# Side-chain swaps in a nanobody against an SRPBCC protein

A helical proline marked this site on an SRPBCC domain-containing protein from Actinomycetes. The starting nanobody cupped it with framework and loop side chains, while its long third binding loop, CDR3, lay across a neighbouring aromatic patch bordered by glutamates.

Target sequence: MSSYEARLTITREGAGLTARLALPGRTAQDALGAFTEPESLRKWWPGELTADLRRGGAYRVHFAPLGQTMTGVVEAYVPDERLVFTWGWAHELELAGRYQVAVSVHDQPDGTVLELQHGPRPGAELTPREGEVEGHLEGWEYFLPRLALAV

Starting nanobody: QVQLQESGGGLVQAGGSLRLSCAASGRTSSIDAMGWFRQAPGKEREFVAAVSWSGGSTYNADSVKGRFTISRDNAKNTVSLQMNSLKPEDTAVYYCAALRPPSGDFPPIPYWGQGTQVTVSS

In silico complex, binder last:
């Protein structure tokens, strides 16, 4: 195939969004591995992952061209099924943990479906900064198709 | 949107020098860093050097430290890569990149130039 043909749908609601990405011919292990395995992650999210995949563990991605690190805390991890982490820039620690990313993967007869939710942590009261949710949407619209090509 | 104009590529003998230049235009106020990547035949595109817009910090890949120097001119939104002591292994297409973050807490989206060929003959 000369172009990627996975289907991506993103729906915005309030301060959050939900993305659904179909991954034909892939397993749940392949799909969740894109977020948990350093060699897989750097293919679509060009950074180096360091993660302690247990509740309370660190989830960090270092982007060498910026000399900057995205950092968060793993809130949940179920192998081949689900990963939830908080996420923000290390130099903006005040903002870290306001949002979370929850990734769930579901095997289907002909592949797998990755569902991603990016929004306020449960119980958090926050008003997004101007353009913030649009920025999250722009980012996932750019990177999720590249994830699909990399797995 | 950001437009990138590259210049300075070419053919040079091993041990020689080249200076690459890249100018950004358009909506440049959102650029977080600019820099250079390269891709040799049969290899993945790799990071070479970058400079941060806000703090002026520079970052170099280990393979080019001591030989390549990145610099910027904020008044012109231009970065340059001085490449000294060139080796045949430096032969690649060199791509200028502007790293533009989406709003919020998100990794920056790269915007690429068309690339310029650097060929180092032995």
């Amino acid at each position: 195939m000369s172009s990627y043909e996975a289907r991506l749908t993103i729906t915005r609601e309030g301060a959050g969004l939900t993305a659904r990405l179909a991954l034909p011919g892939r397993t749940a292990q392949d799909a969740l591995g894109a977020f948990t395995e350093p060699e897989s992650l750097r293919k679509w999210w060009p950074g180096e992952l360091t993660a302690d995949l247990r509740r309370g563990g660190a989830y960090r991605v270092h982007f060498a061209p910026l000399g900057q690190t995205m950092t968060g805390v793993v809130e949940a991890y179920v192998p081949d099924e689900r990963l939830v982490f908080t996420w923000g820039w290390a130099h903006e620690l005040e903002l870290a943990g306001r949002y979370q990313v929850a990734v769930s993967v579901h095997d289907q007869p002909d592949g797998t479906v990755l569902e991603l939710q990016h929004g306020p942590r449960p119980g958090a009261e926050l008003t997004p900064r101007e353009g913030e949710v649009e920025g999250h949407l722009e980012g996932w619209e750019y990177f999720l198709p590249r994830l699909a090509l990399a797995v | 949107q950001v437009q990138l104009q590259e210049s300075g590529g070419g053919l040079v003998q091993a041990g020689g020098s080249l200076r690459l230049s890249c100018a950004a235009s358009g909506r440049t106020s959102s650029i977080d860093a600019m820099g250079w990547f390269r891709q040799a035949p049969g290899k993945e595109r790799e990071f070479v050097a970058a400079v941060s817009w806000s703090g002026g910090s520079t970052y170099n890949a280990d393979s080019v430290k001591g030989r390549f120097t990145i610099s910027r001119d904020n008044a012109k939104n231009t970065v340059s890569l001085q490449m000294n002591s060139l080796k045949p292994e430096d032969t690649a297409v060199y791509y200028c990149a502007a790293l533009r973050p989406p709003s919020g807490d998100f990794p920056p989206i790269p915007y690429w130039g068309q690339g310029t060929q650097v060929t180092v003959s032995s």

Every structure and outcome here came from computation, with nothing measured at the bench. Residues are numbered sequentially along each chain, without an antibody numbering scheme.

## Step 1: Asparagine in place of Leu99

With asparagine in place of Leu99 in CDR3, predicted affinity fell sharply. The leucine had rested against the target's Pro65 and Leu66, and the variant could not be placed reliably. A polar amide probably made a poor partner for those hydrocarbon side chains.

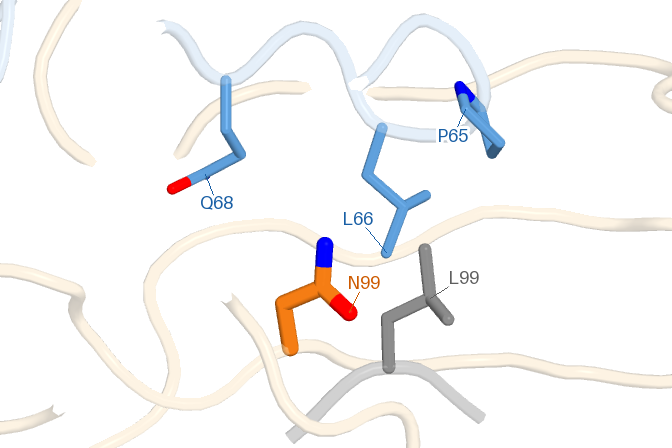
Asparagine (orange) in place of Leu99 (gray), with the target's Pro65, Leu66 and Gln68 in blue. Each close-up shows one of several predicted models, with close polar atoms joined by dashes; the description keeps to bonds found in a majority of the models.

## Step 2: Leucine in place of Phe106, proline in place of Tyr111

Leucine in place of Phe106 and proline in place of Tyr111, both in CDR3, ranked far below the start. Phe106 had nestled among the target's Trp87, His118, His136, Gly139, Trp140 and Phe143, whereas Tyr111 only grazed Glu138. Losing the nestled ring seemed the likelier cause, but paired swaps and an uncertain structure left that open.

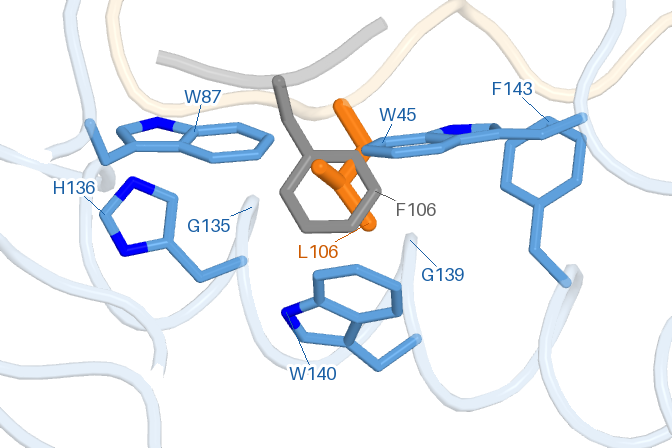
Leucine in place of Phe106, near the target's Trp87, His136, Trp140 and Phe143.

## Step 3: Aspartate in place of Leu99, alanine in place of Ser103

Aspartate in place of Leu99, with alanine in place of Ser103, underperformed badly in silico. Ser103, also in CDR3, had touched the target's Gly131. No dependable complex emerged, but burying a charge against the target's Pro65 and Leu66 would plausibly be costly.

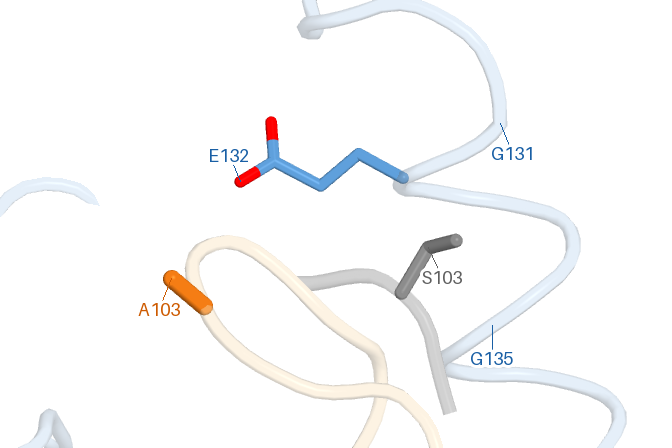
Alanine in place of Ser103, overlaid on the earlier pose beside the target's Gly131, Glu132 and Gly135.

## Step 4: Valine in place of Leu99, glutamine in place of Ser103

A nanobody with valine in place of Leu99 and glutamine in place of Ser103 was predicted to bind much more weakly. Its position was unresolved. The shorter valine may have fallen short of the target's Pro65, or glutamine may have crowded Gly131.

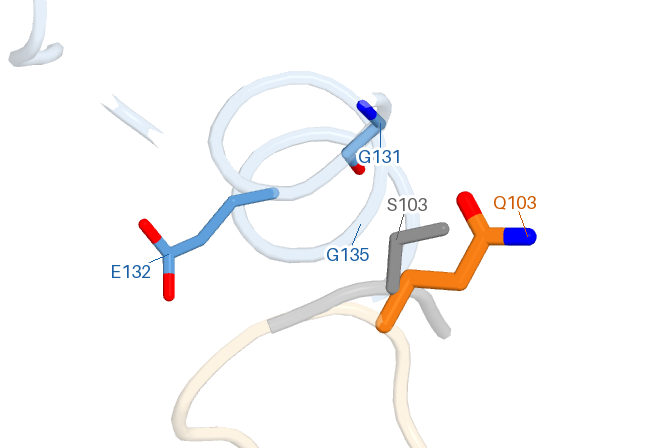
Glutamine in place of Ser103, near the target's Gly131, Glu132 and Gly135.

## Step 5: Asparagine in place of Tyr59, isoleucine in place of Asp105

Predicted affinity was lower with asparagine in place of Tyr59 in CDR2 and isoleucine in place of Asp105 in CDR3. The tyrosine had lain against the target's Leu66 and Gly67, hydrogen bonding to the Leu66 backbone. The aspartate had formed a salt bridge with the target's Arg129, though close to the like charges of Glu92 and Glu132. Either loss could have mattered, and the new contacts were too uncertain to read.

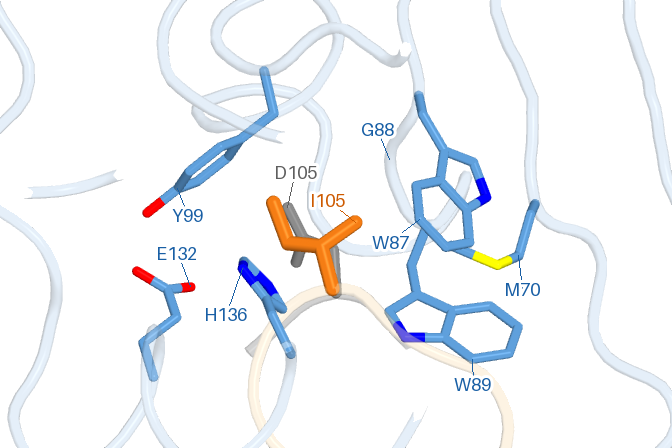
Isoleucine in place of Asp105, near the target's Trp87, Trp89 and Glu132.

## Step 6: Glutamine in place of Pro102

Glutamine in place of Pro102 ranked far lower. This CDR3 proline had sat against the target's helix at Gly135, where the absence of a side chain allows a close approach. The variant had no convincing placement, perhaps because glutamine both loosened the loop and needed more room.

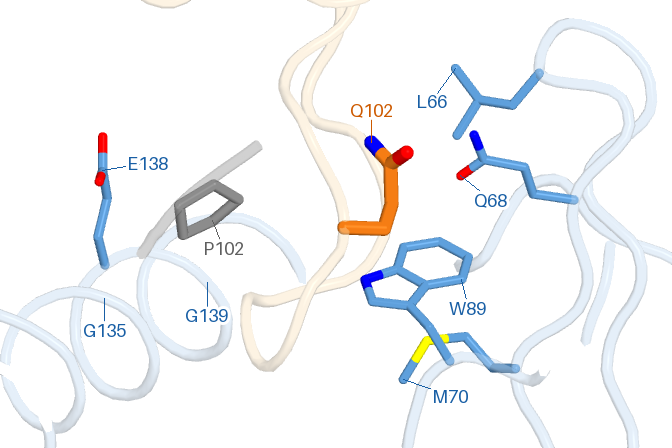
Glutamine in place of Pro102, overlaid on the earlier pose near the target's Gly135, Glu138 and Gly139.

## Step 7: Serine in place of Pro102, leucine in place of Pro108

Serine in place of Pro102 and leucine in place of Pro108 together underperformed the start in silico. Pro108 had met the target's Leu66 and Trp89. The new geometry was unreliable, but removing two rigid residues may have let CDR3 lose its shape.

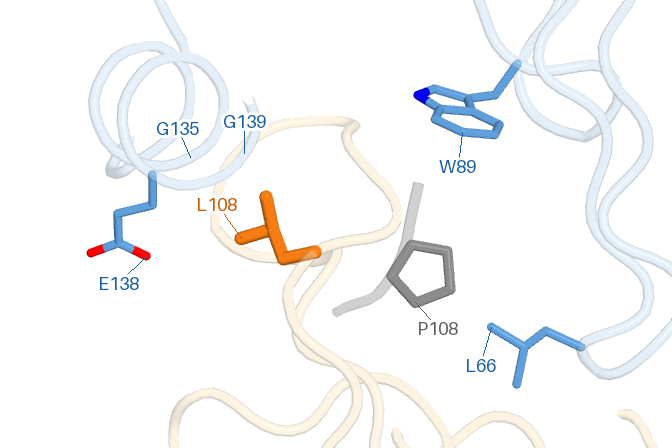
Leucine in place of Pro108, near the target's Leu66 and Trp89.

## Step 8: Isoleucine in place of Phe106

Predicted affinity fell steeply with isoleucine in place of Phe106. No trustworthy complex resulted, but this time the nanobody's ring was the only thing removed. As step 2 had hinted, a branched aliphatic side chain apparently could not stand in for a flat ring among the target's aromatics.

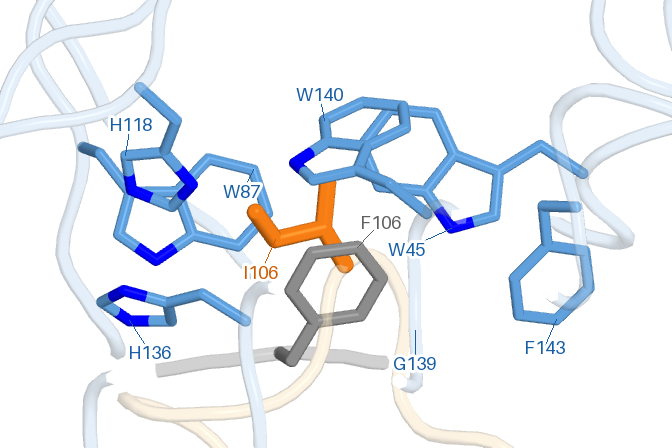
Isoleucine in place of Phe106, among the target's Trp87, His118, His136, Trp140 and Phe143.

## Step 9: Proline in place of Leu99, isoleucine in place of Ser103

Proline in place of Leu99, paired with isoleucine in place of Ser103, ranked far lower, leaving the start as the best design so far. The binding mode was again unclear. Proline may have bent the base of CDR3 near the target's Pro65, or isoleucine may have been too bulky beside Gly131.

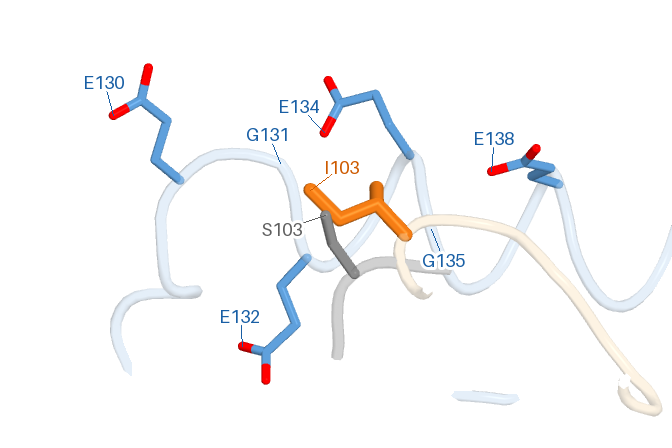
Isoleucine in place of Ser103, overlaid on the earlier pose near the target's Gly131, Glu132 and Glu134.

## Step 10: Phenylalanine in place of Leu99, serine in place of Asp105

Phenylalanine in place of Leu99 and serine in place of Asp105 outperformed the start in silico, and both were carried forward. Phe99 kept the contact with the target's Pro65, though not Leu66. Ser105 gave up the salt bridge to the target's Arg129 and made a backbone hydrogen bond to Trp87, while the nanobody's framework Glu44 reached the target's Lys43.

Aromatic rings stack well on proline, and a neutral serine should ease repulsion from the target's Glu92 and Glu132. This step alone could not divide the credit.

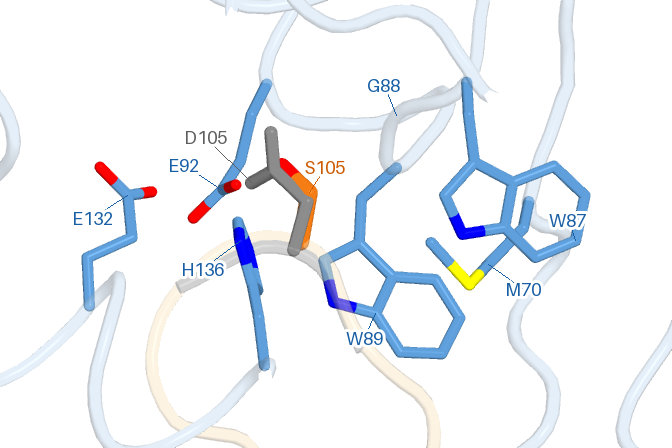
Serine in place of Asp105, near the target's Trp87, Glu92 and Glu132.

## Step 11: Leucine in place of Pro108

On its own, leucine in place of Pro108 gave much lower predicted affinity than the new best design so far. Although the variant could not be positioned with confidence, the result suggested that proline's compact, rigid ring suited the spot beside the target's Leu66.

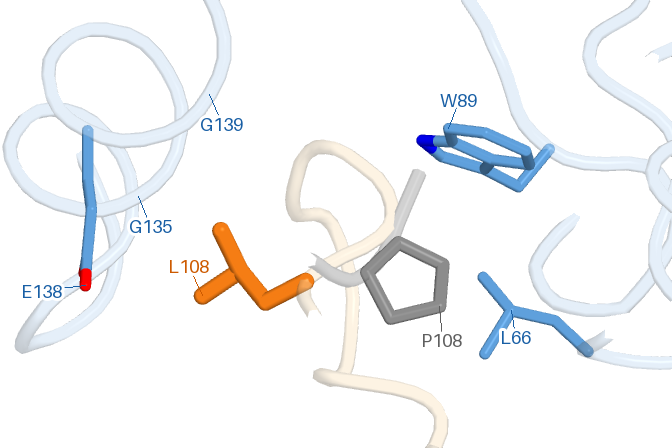
Leucine in place of Pro108, with the target's Leu66, Trp89 and Gly135.

## Step 12: Histidine in place of Gly104

Histidine in place of Gly104 in CDR3 left predicted affinity about level and was not kept. It preserved glycine's backbone hydrogen bond to the target's Trp89 and added packing and hydrogen bonds with Glu92 and Arg129. The nanobody's Ser103 and Ser105 gained contacts too, while Glu44 lost its own. The new polar bonds may only have repaid the cost of shedding water.

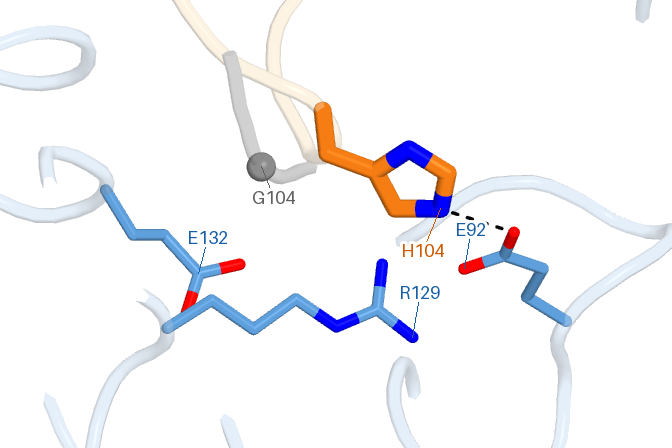
Histidine in place of Gly104, beside the target's Glu92, Arg129 and Glu132.

## Step 13: Proline in place of Ser29

Proline in place of Ser29 in CDR1 ranked about the same and was set aside. Neither residue made lasting contact with the target, and contact shifts elsewhere brought no clear advantage.

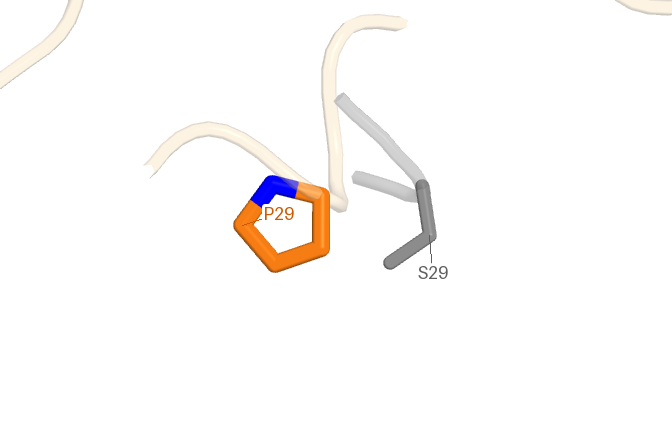
Proline in place of Ser29, with no target residue near enough to draw.

## Step 14: Leucine in place of Pro101

Predicted affinity rose with leucine in place of Pro101, making this the best design so far. This CDR3 proline had lacked a consistent partner, whereas leucine reached the target's Trp89. The nanobody's Pro107 also gained contact with the target's Phe143, Pro108 with Phe63, and Tyr59 with the Leu66 backbone through a hydrogen bond, although Glu44 left Lys43. Both the new hydrophobic contact and a resettled loop may have helped.

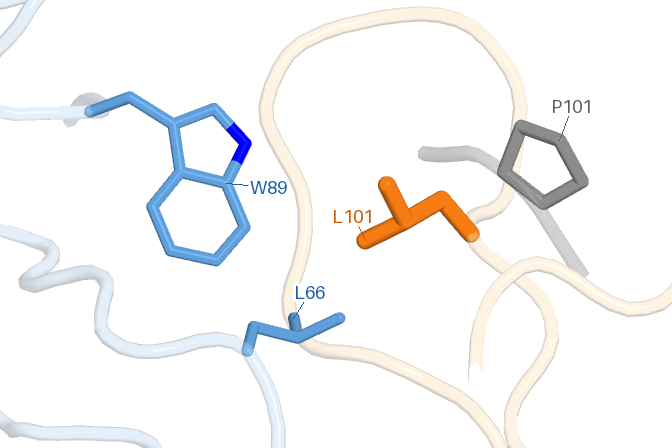
Leucine in place of Pro101, near the target's Leu66 and Trp89.

## Step 15: Leucine in place of Phe99

With leucine back in place of Phe99, the nanobody was predicted to bind more weakly, so phenylalanine stayed. Both touched the target's Pro65, so the contacts did not explain the gap. The reversal did isolate a predicted benefit from phenylalanine, possibly through ring stacking.

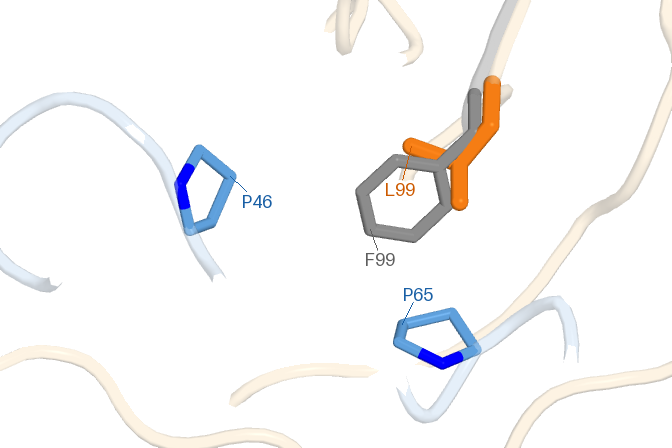
Leucine in place of Phe99, near the target's Pro46 and Pro65.

## What this target wants from a binder

The overall best design came from step 14, carrying phenylalanine in place of Leu99, leucine in place of Pro101 and serine in place of Asp105. It ranked far higher than the start, with a confidently predicted interface.

Final nanobody: QVQLQESGGGLVQAGGSLRLSCAASGRTSSIDAMGWFRQAPGKEREFVAAVSWSGGSTYNADSVKGRFTISRDNAKNTVSLQMNSLKPEDTAVYYCAAFRLPSGSFPPIPYWGQGTQVTVSS

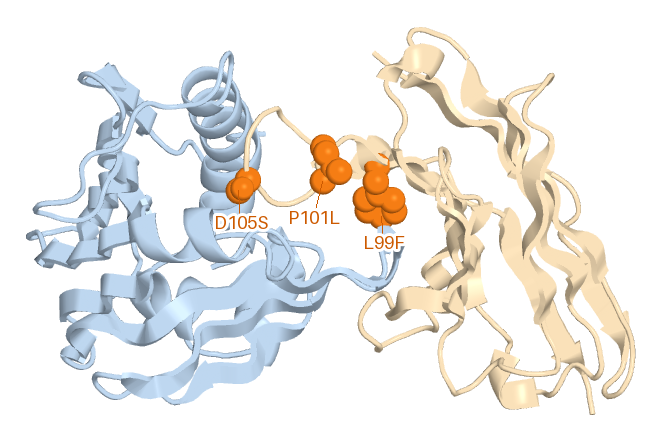
The final complex, with the target pale blue, the nanobody pale orange and the swapped side chains as orange spheres.

The predictions favored an aromatic cradle for the target's Pro65, supplied by the nanobody's Phe37, Phe47, Tyr59 and Phe99. In CDR3 they favored a ring at 106 against the target's His136, Trp140 and Phe143, prolines at 102 and 108, and a hydrophobic leucine at 101 beside the target's Trp89. A small neutral residue at 105 appeared to suit the acidic rim, though it was never tested alone. The nanobody's Arg100 paired with the target's Glu138, and its Pro107, Ile109 and Pro110 covered further aromatic surface, but none of these was varied.

The predictions argued against aliphatic replacements for the nanobody's Phe106 and against replacing Pro102 or Pro108. Designs with polar, charged or shorter side chains at 99 also ranked far lower, though most carried a second swap at 103. Extra polar contacts at the rim brought no predicted gain by themselves.